A tyrosine on an exposed helix is the landmark of this site, lying between a hydrophobic patch and a rim of charged side chains. It belongs to a SigE family RNA polymerase sigma factor from Actinomycetota, or possibly one domain of it, which is the target of a 64-residue minibinder. All structures and binding effects here come from computation, and none has been measured.

Target: MGGSDASTDVSPVEQPVEAFRAVVGRETFVDVYDARYRSMVQIARLTTGSDDVAEELVQDAFVDLYRRFDTIDSPAAYLHRAVANRCTSWVRRRVTERRYHERSRVDVSAWSDPDTIAVMDAIGRLPIRQRTAVVLRYFADLNEADIAAALDCRPGTVKSLLSRARTQLEKELTDEH

Starting binder: MKIKIEESEKNYPPHLSIGSNPDIFFLRDFKGRLLVIEVENEEDKKKVYELYKKIIKEYKEKNK

Co-folded model of the target and the binder:
Amino acid sequence: MGGSDASTDVSPVEQPVEAFRAVVGRETFVDVYDARYRSMVQIARLTTGSDDVAEELVQDAFVDLYRRFDTIDSPAAYLHRAVANRCTSWVRRRVTERRYHERSRVDVSAWSDPDTIAVMDAIGRLPIRQRTAVVLRYFADLNEADIAAALDCRPGTVKSLLSRARTQLEKELTDEH
Amino acid sequence: MKIKIEESEKNYPPHLSIGSNPDIFFLRDFKGRLLVIEVENEEDKKKVYELYKKIIKEYKEKNK
């Protein structure tokens, strides 16, 4: 399954491949696309709640990467930052539109899977930076330093975002039961 | 329309990646090649969509 990111890259079987690529030279654009596309879509899907939007935002990030590829030292770091920024912008605009639509139309009670609805509802109620930090930490397995780089903030800020997210999720899950 | 062909070490199924206002498409054919397609107008975009439809049709026929 070629969609896994950093966690599979640290396995003993996969480390010789990374050492070989470092000796031969940096990854090509196709290497990055093949290694990262699916994981970036997963991050964007979990952050935005929409498969179609997620693919659109990720493709735009890959177009930007493609145009600048020869000048970018770390394509993975670039992609995490670009995708996080695009998702944040989209979610903030959607929150404004959702408030408008909620005044104008009926609730989306016909969601397909109760377990999926519960998970998406809980994550979706987090403020966007807390949500993005949670997605990067627990679904993309980034450490706090890499999250800080992706969100363009200090590692102490990442710790604060994750702590506040935990508190809010614990409160909401307790209140709903 | 400018097309670059990038080869992959892995055999992936066909795929077309579309952005919000794409002037670049990432198209994977059934041979695993990634085509990077730069378009200049709506006519070329239609050609990219028609190419993808053809690739998908051929892929489905070979996998029946």

In the starting model, the binder lays its strands against the target's helices. Binder F26 sits among target F29, Y33 (that tyrosine), Q59, F62 and V63, with binder I24, L34 and V36 nearby. Binder loops add polar contacts to target D34, Q59, D60 and R67. Each step mutates the running best, which at first is this design.

The first step combines E9K and R28Q. Binder E9, in a loop, has no lasting contact with the target, while R28, on the second strand, forms a salt bridge with target D34. Swapped into the starting design, the pair is predicted to boost binding. K9 forms a salt bridge with target D31, and Q28 rests against Y33 while hydrogen bonding to D34 and R38. Binder H15 and S20 lose their packing against target Y33 and E56, respectively. Lysine plausibly suits the acidic rim better than glutamate, and neutral glutamine can serve both an acid and a base, but the credit cannot be divided. Both mutations are carried forward.

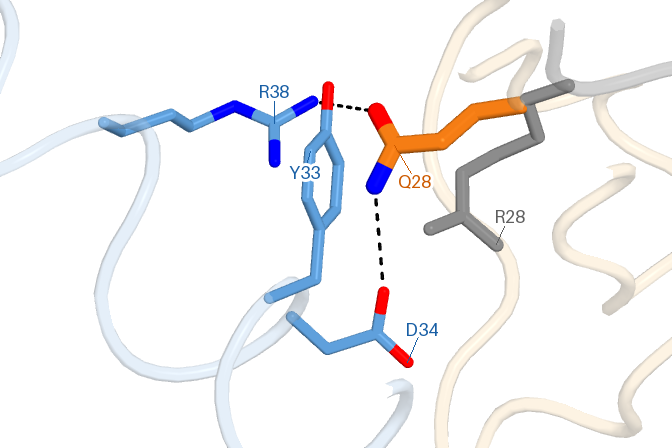
R28Q beside target Y33, D34 and R38, with the old side chain in gray, the new one in orange and target residues in blue. Dashes in these pictures mark polar contacts in a single prediction; only those that persist from model to model count as bonds in the text.

Next comes F26Y, on the second strand, where the phenylalanine now contacts target F29, Y33, Q59, F62, V63 and Y66. Predicted binding drops sharply. The variant cannot be placed reliably on the target, so there are no new contacts to read. Tyrosine adds only a hydroxyl, and I suspect this largely nonpolar pocket lacks either the room or a partner for it. F26 stays.

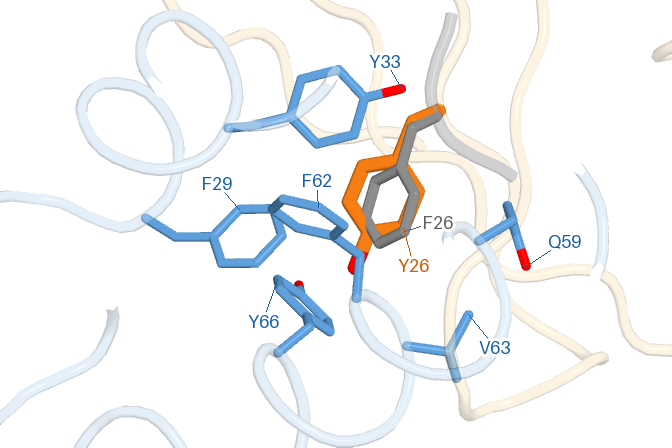
F26Y laid onto the earlier design's pose, among target F29, Y33, Q59, F62, V63 and Y66.

K4F changes a first-strand lysine that only grazes target Y66. For this variant, the computed affinity holds about steady. The phenylalanine also just brushes Y66, so the position is probably too peripheral for a ring to bury much surface. The running best keeps K4.

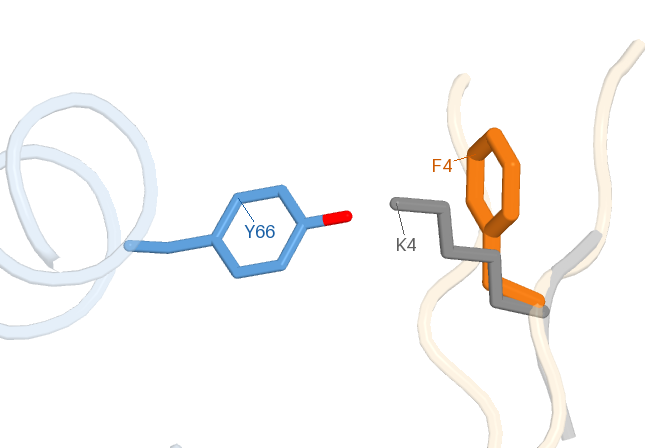
K4F next to target Y66.

F26L returns to the binder ring that lies between target Y33, F62 and their neighbors. In the running best, this mutation severely impairs predicted binding, and no dependable binding mode emerges. Leucine is hydrophobic but smaller and branched. Taken with the tyrosine result, this suggests that the pocket selects for the shape of a plain phenyl ring as well as for its greasiness. The mutation is discarded.

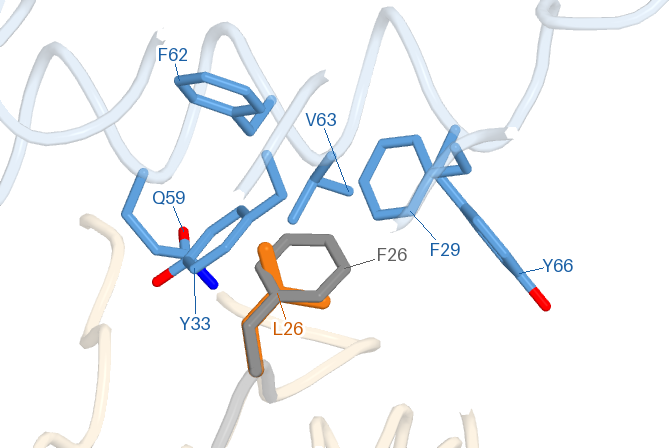
F26L with target F29, Y33, Q59, F62, V63 and Y66.

F26E puts an acid in place of the same ring, facing target F29, F62 and V63. Binding, given this mutation, is expected to fall steeply, and the arrangement of the complex is again uncertain. Glutamate would give up the aromatic contacts and bury a charge, which costs a great deal of hydration energy. The running best is unchanged.

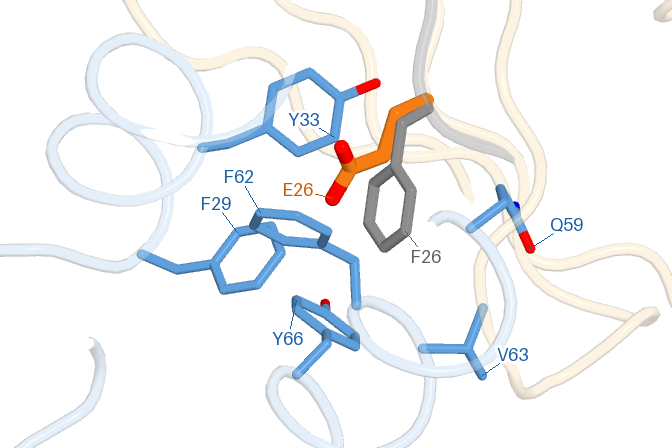
F26E overlaid on the earlier design's pose, with target F29, Y33, Q59, F62, V63 and Y66.

The following step pairs E7Q with Y12E. Binder E7, on the first strand, skims target V30, and Y12, in a loop, lies against D34 and R38. For the double variant, the modelled affinity declines greatly, with no trustworthy placement on the target. Y12E is my first suspect, since it removes a broad ring and brings an acid near D34, but E7Q is not tested separately. Neither is kept.

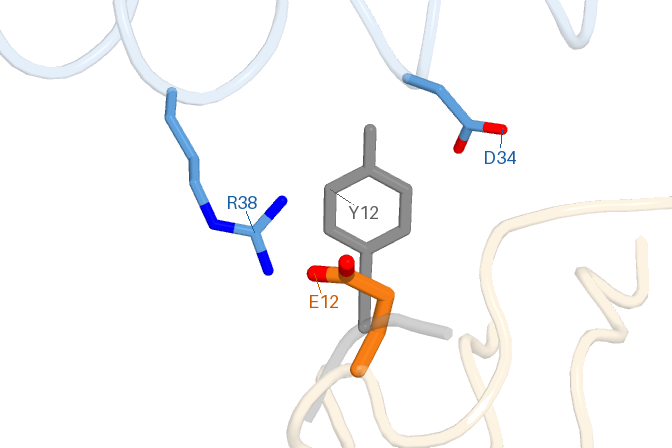
Y12E laid onto the earlier design's pose, near target D34 and R38.

I24V and V36L then arrive together. Binder I24, on the second strand, contacts target V63 and Y66 and makes a backbone hydrogen bond to Q59, while V36, on the third strand, leans on Y66. Introduced into the running best, they weaken predicted binding. V24 keeps Q59 and V63 but loses Y66, whereas L36 holds Y66 and also reaches F29. Elsewhere, binder H15 loses a hydrogen bond to target Y37. The shorter valine may leave a gap that the leucine cannot make up for, though either mutation could be responsible. Both are set aside.

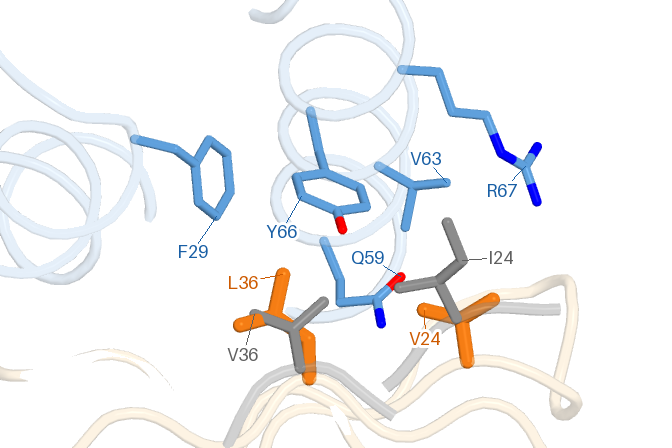
I24V and V36L against target F29, Q59, V63, Y66 and R67.

Another step joins S20M to F26E. Binder S20 is a loop residue in light contact with target E56 and D60, and F26 fills the aromatic pocket. Predicted binding drops heavily, and the model settles on no credible complex. F26E does this by itself, so we learn essentially nothing about methionine at position 20. The pair is not carried forward.

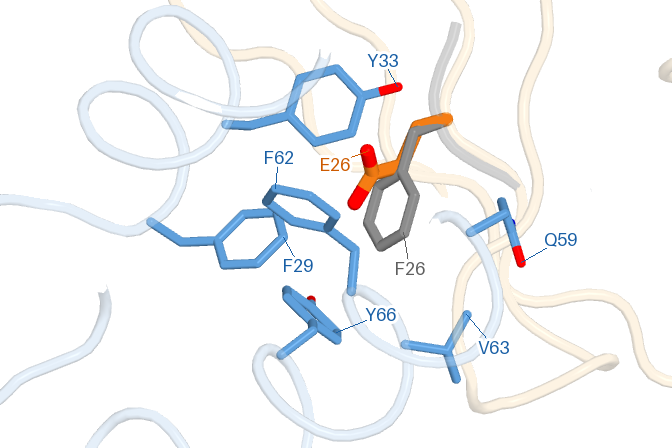
F26E superposed on the earlier design's pose, amid target F29, Y33, Q59, F62, V63 and Y66.

P13L replaces a loop proline that makes only glancing contact with target R38. For this variant, the computed affinity declines. L13 finds no stable partner, and although binder S20 regains its packing against target E56, the hydrogen bonds from binder H15 to target Y37 and from binder Q28 to target R38 disappear. Proline restricts the backbone, so it probably helps by holding the loop in shape. P13 remains.

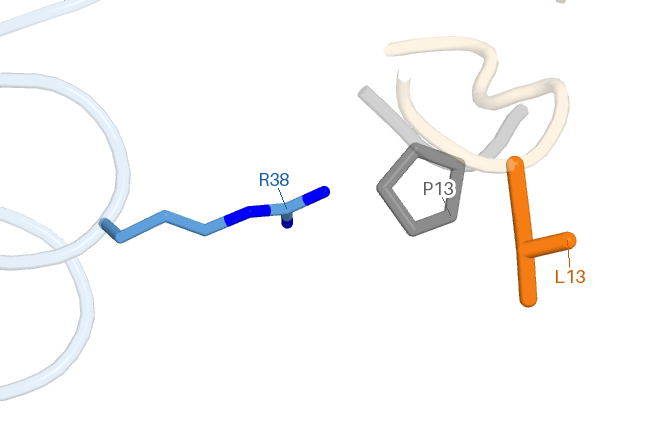
P13L near target R38.

S20K alters the loop serine at the fringe of target E56 and D60. Placed in the running best, it leaves predicted binding essentially unaltered. K20 lies along E56 without forming a salt bridge, and binder H15 trades its hydrogen bond to target Y37 for packing against Y33. An exposed charge may gain little here, because water competes for both partners. The serine is retained.

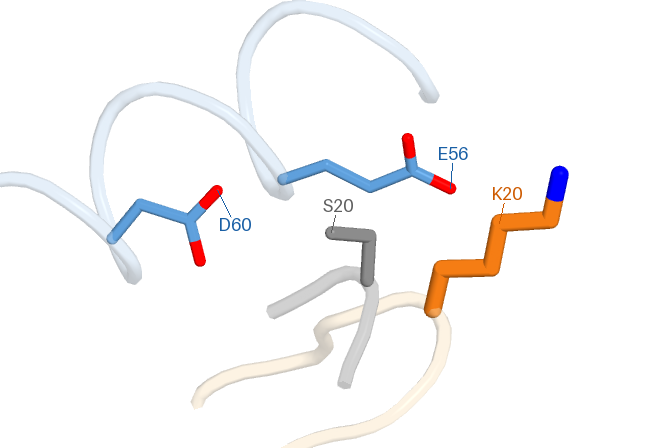
S20K alongside target E56 and D60.

S8T and L34R come next. Binder S8, in a loop, hydrogen bonds to target D34, and binder L34, on the third strand, covers target V30 and Y33. With both mutations, binding is expected to drop substantially, and the binder's position becomes unreliable. Forcing arginine onto a hydrophobic surface seems the likelier cause, since threonine keeps a hydroxyl, but its extra methyl could also interfere. Neither is adopted.

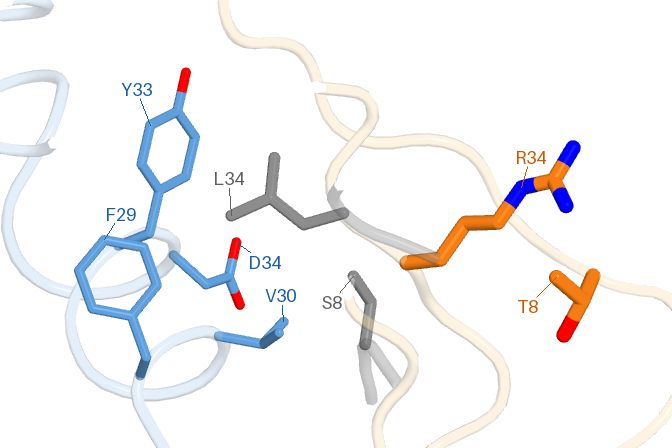
L34R and S8T with target F29, V30, Y33 and D34.

E6P mutates a first-strand glutamate that rests on target V30. The predicted affinity of this variant declines dramatically, with no convincing docked structure. Proline lacks an amide hydrogen and fits poorly within a strand, so the damage may be to the binder's own sheet. The running best stands.

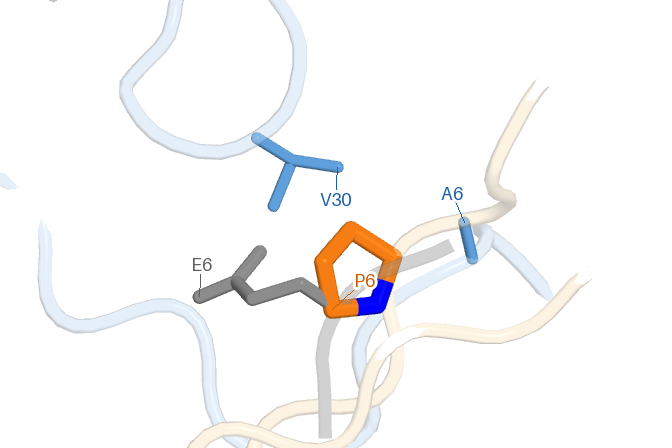
E6P with target A6 and V30.

E6L changes that same glutamate over target V30. Swapped into the running best, it strengthens predicted binding. L6 touches V30 just as E6 does, so the gain probably lies in the quality of the contact: a hydrocarbon suits valine better than an acid, and leucine, unlike proline, preserves the strand's backbone bonding. E6L is carried forward.

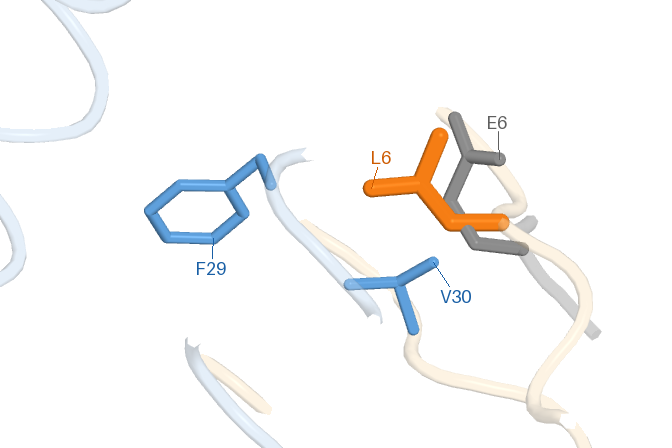
E6L beside target F29 and V30.

Y12R is then coupled with I24K. Binder Y12 lies against target D34, and I24 against V63 and Y66, with its backbone bonded to Q59. Given these mutations, modelled binding drops. R12 hydrogen bonds to the backbone of D34 but brings its positive charge close to target R38. K24 retains Q59 and V63 and, like the earlier valine, loses Y66. Binder F26 also loses Y66, and binder Q28 its bond to R38. Charge repulsion and poorer hydrophobic packing are both plausible causes, and this step cannot separate them. The pair is rejected.

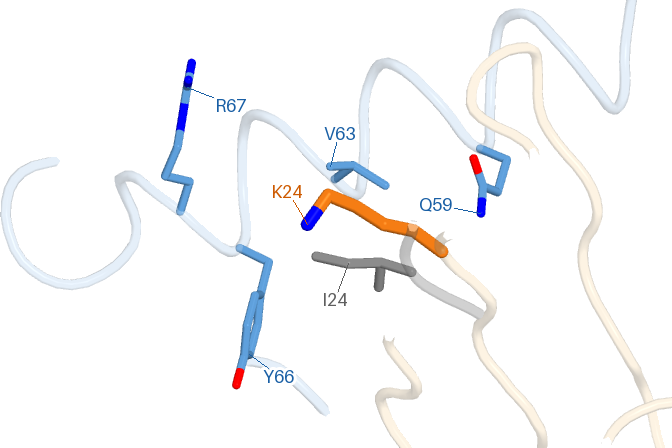
I24K facing target Q59, V63, Y66 and R67.

S17P replaces a loop serine that sits against target Q59. For this variant, the predicted affinity improves. P17 keeps Q59 and adds target Y37, while binder I24 gains contact with target R67. Proline rings often nestle well against aromatic side chains, and a stiffer loop may help too. The mutation is kept.

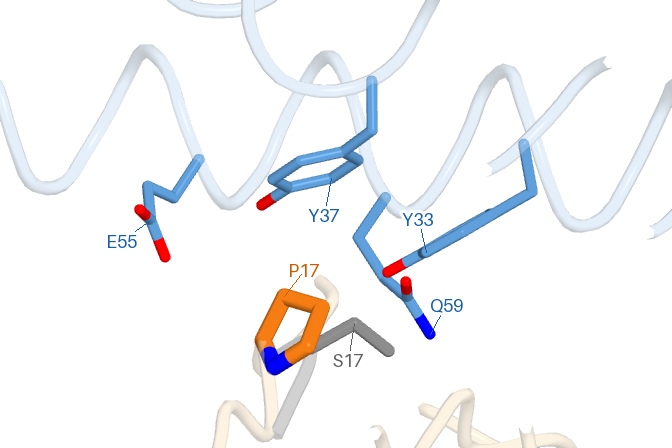
S17P with target Y33, Y37, E55 and Q59, the old binder laid onto the new pose.

The best design of the run therefore carries E6L, E9K, S17P and R28Q. It is predicted to bind far better than the start, through a confidently modelled interface.

Final binder: MKIKILESKKNYPPHLPIGSNPDIFFLQDFKGRLLVIEVENEEDKKKVYELYKKIIKEYKEKNK

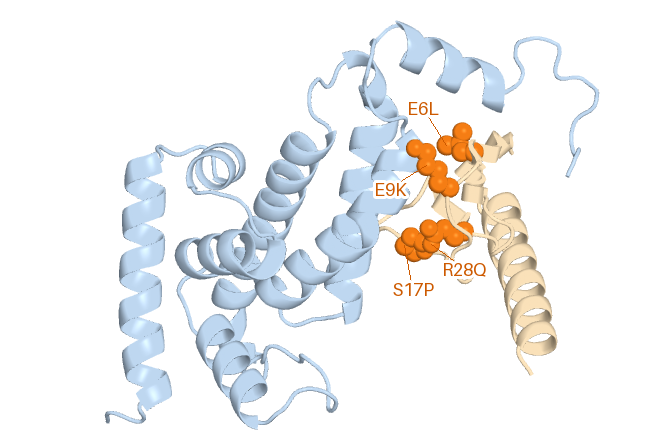
The whole final complex, with the target in pale blue, the binder in pale orange and side chains that differ from the start as orange spheres.

For this target, the predictions most clearly favor phenylalanine at binder position 26, in the pocket formed by target F29, Y33, Q59, F62, V63 and Y66. Tyrosine, leucine and glutamate are all poor substitutes. Around it they favor hydrophobic side chains: leucine at binder position 6 over target V30 and, on evidence from paired mutations only, binder I24, L34 and V36 over the patch spanning target V30, Y33, V63 and Y66.

At the rim, the favored design matches binder K9 to target D31, binder S8 and Q28 to target D34, and binder D23 to target R67, with binder Y12 also lying on D34. Proline is favored at loop positions 13 and 17, whereas F4 and K20 offer no predicted advantage. The things to avoid are proline at strand position 6, polar or charged groups in the central pocket and, more tentatively, charges at binder positions 12, 24 and 34.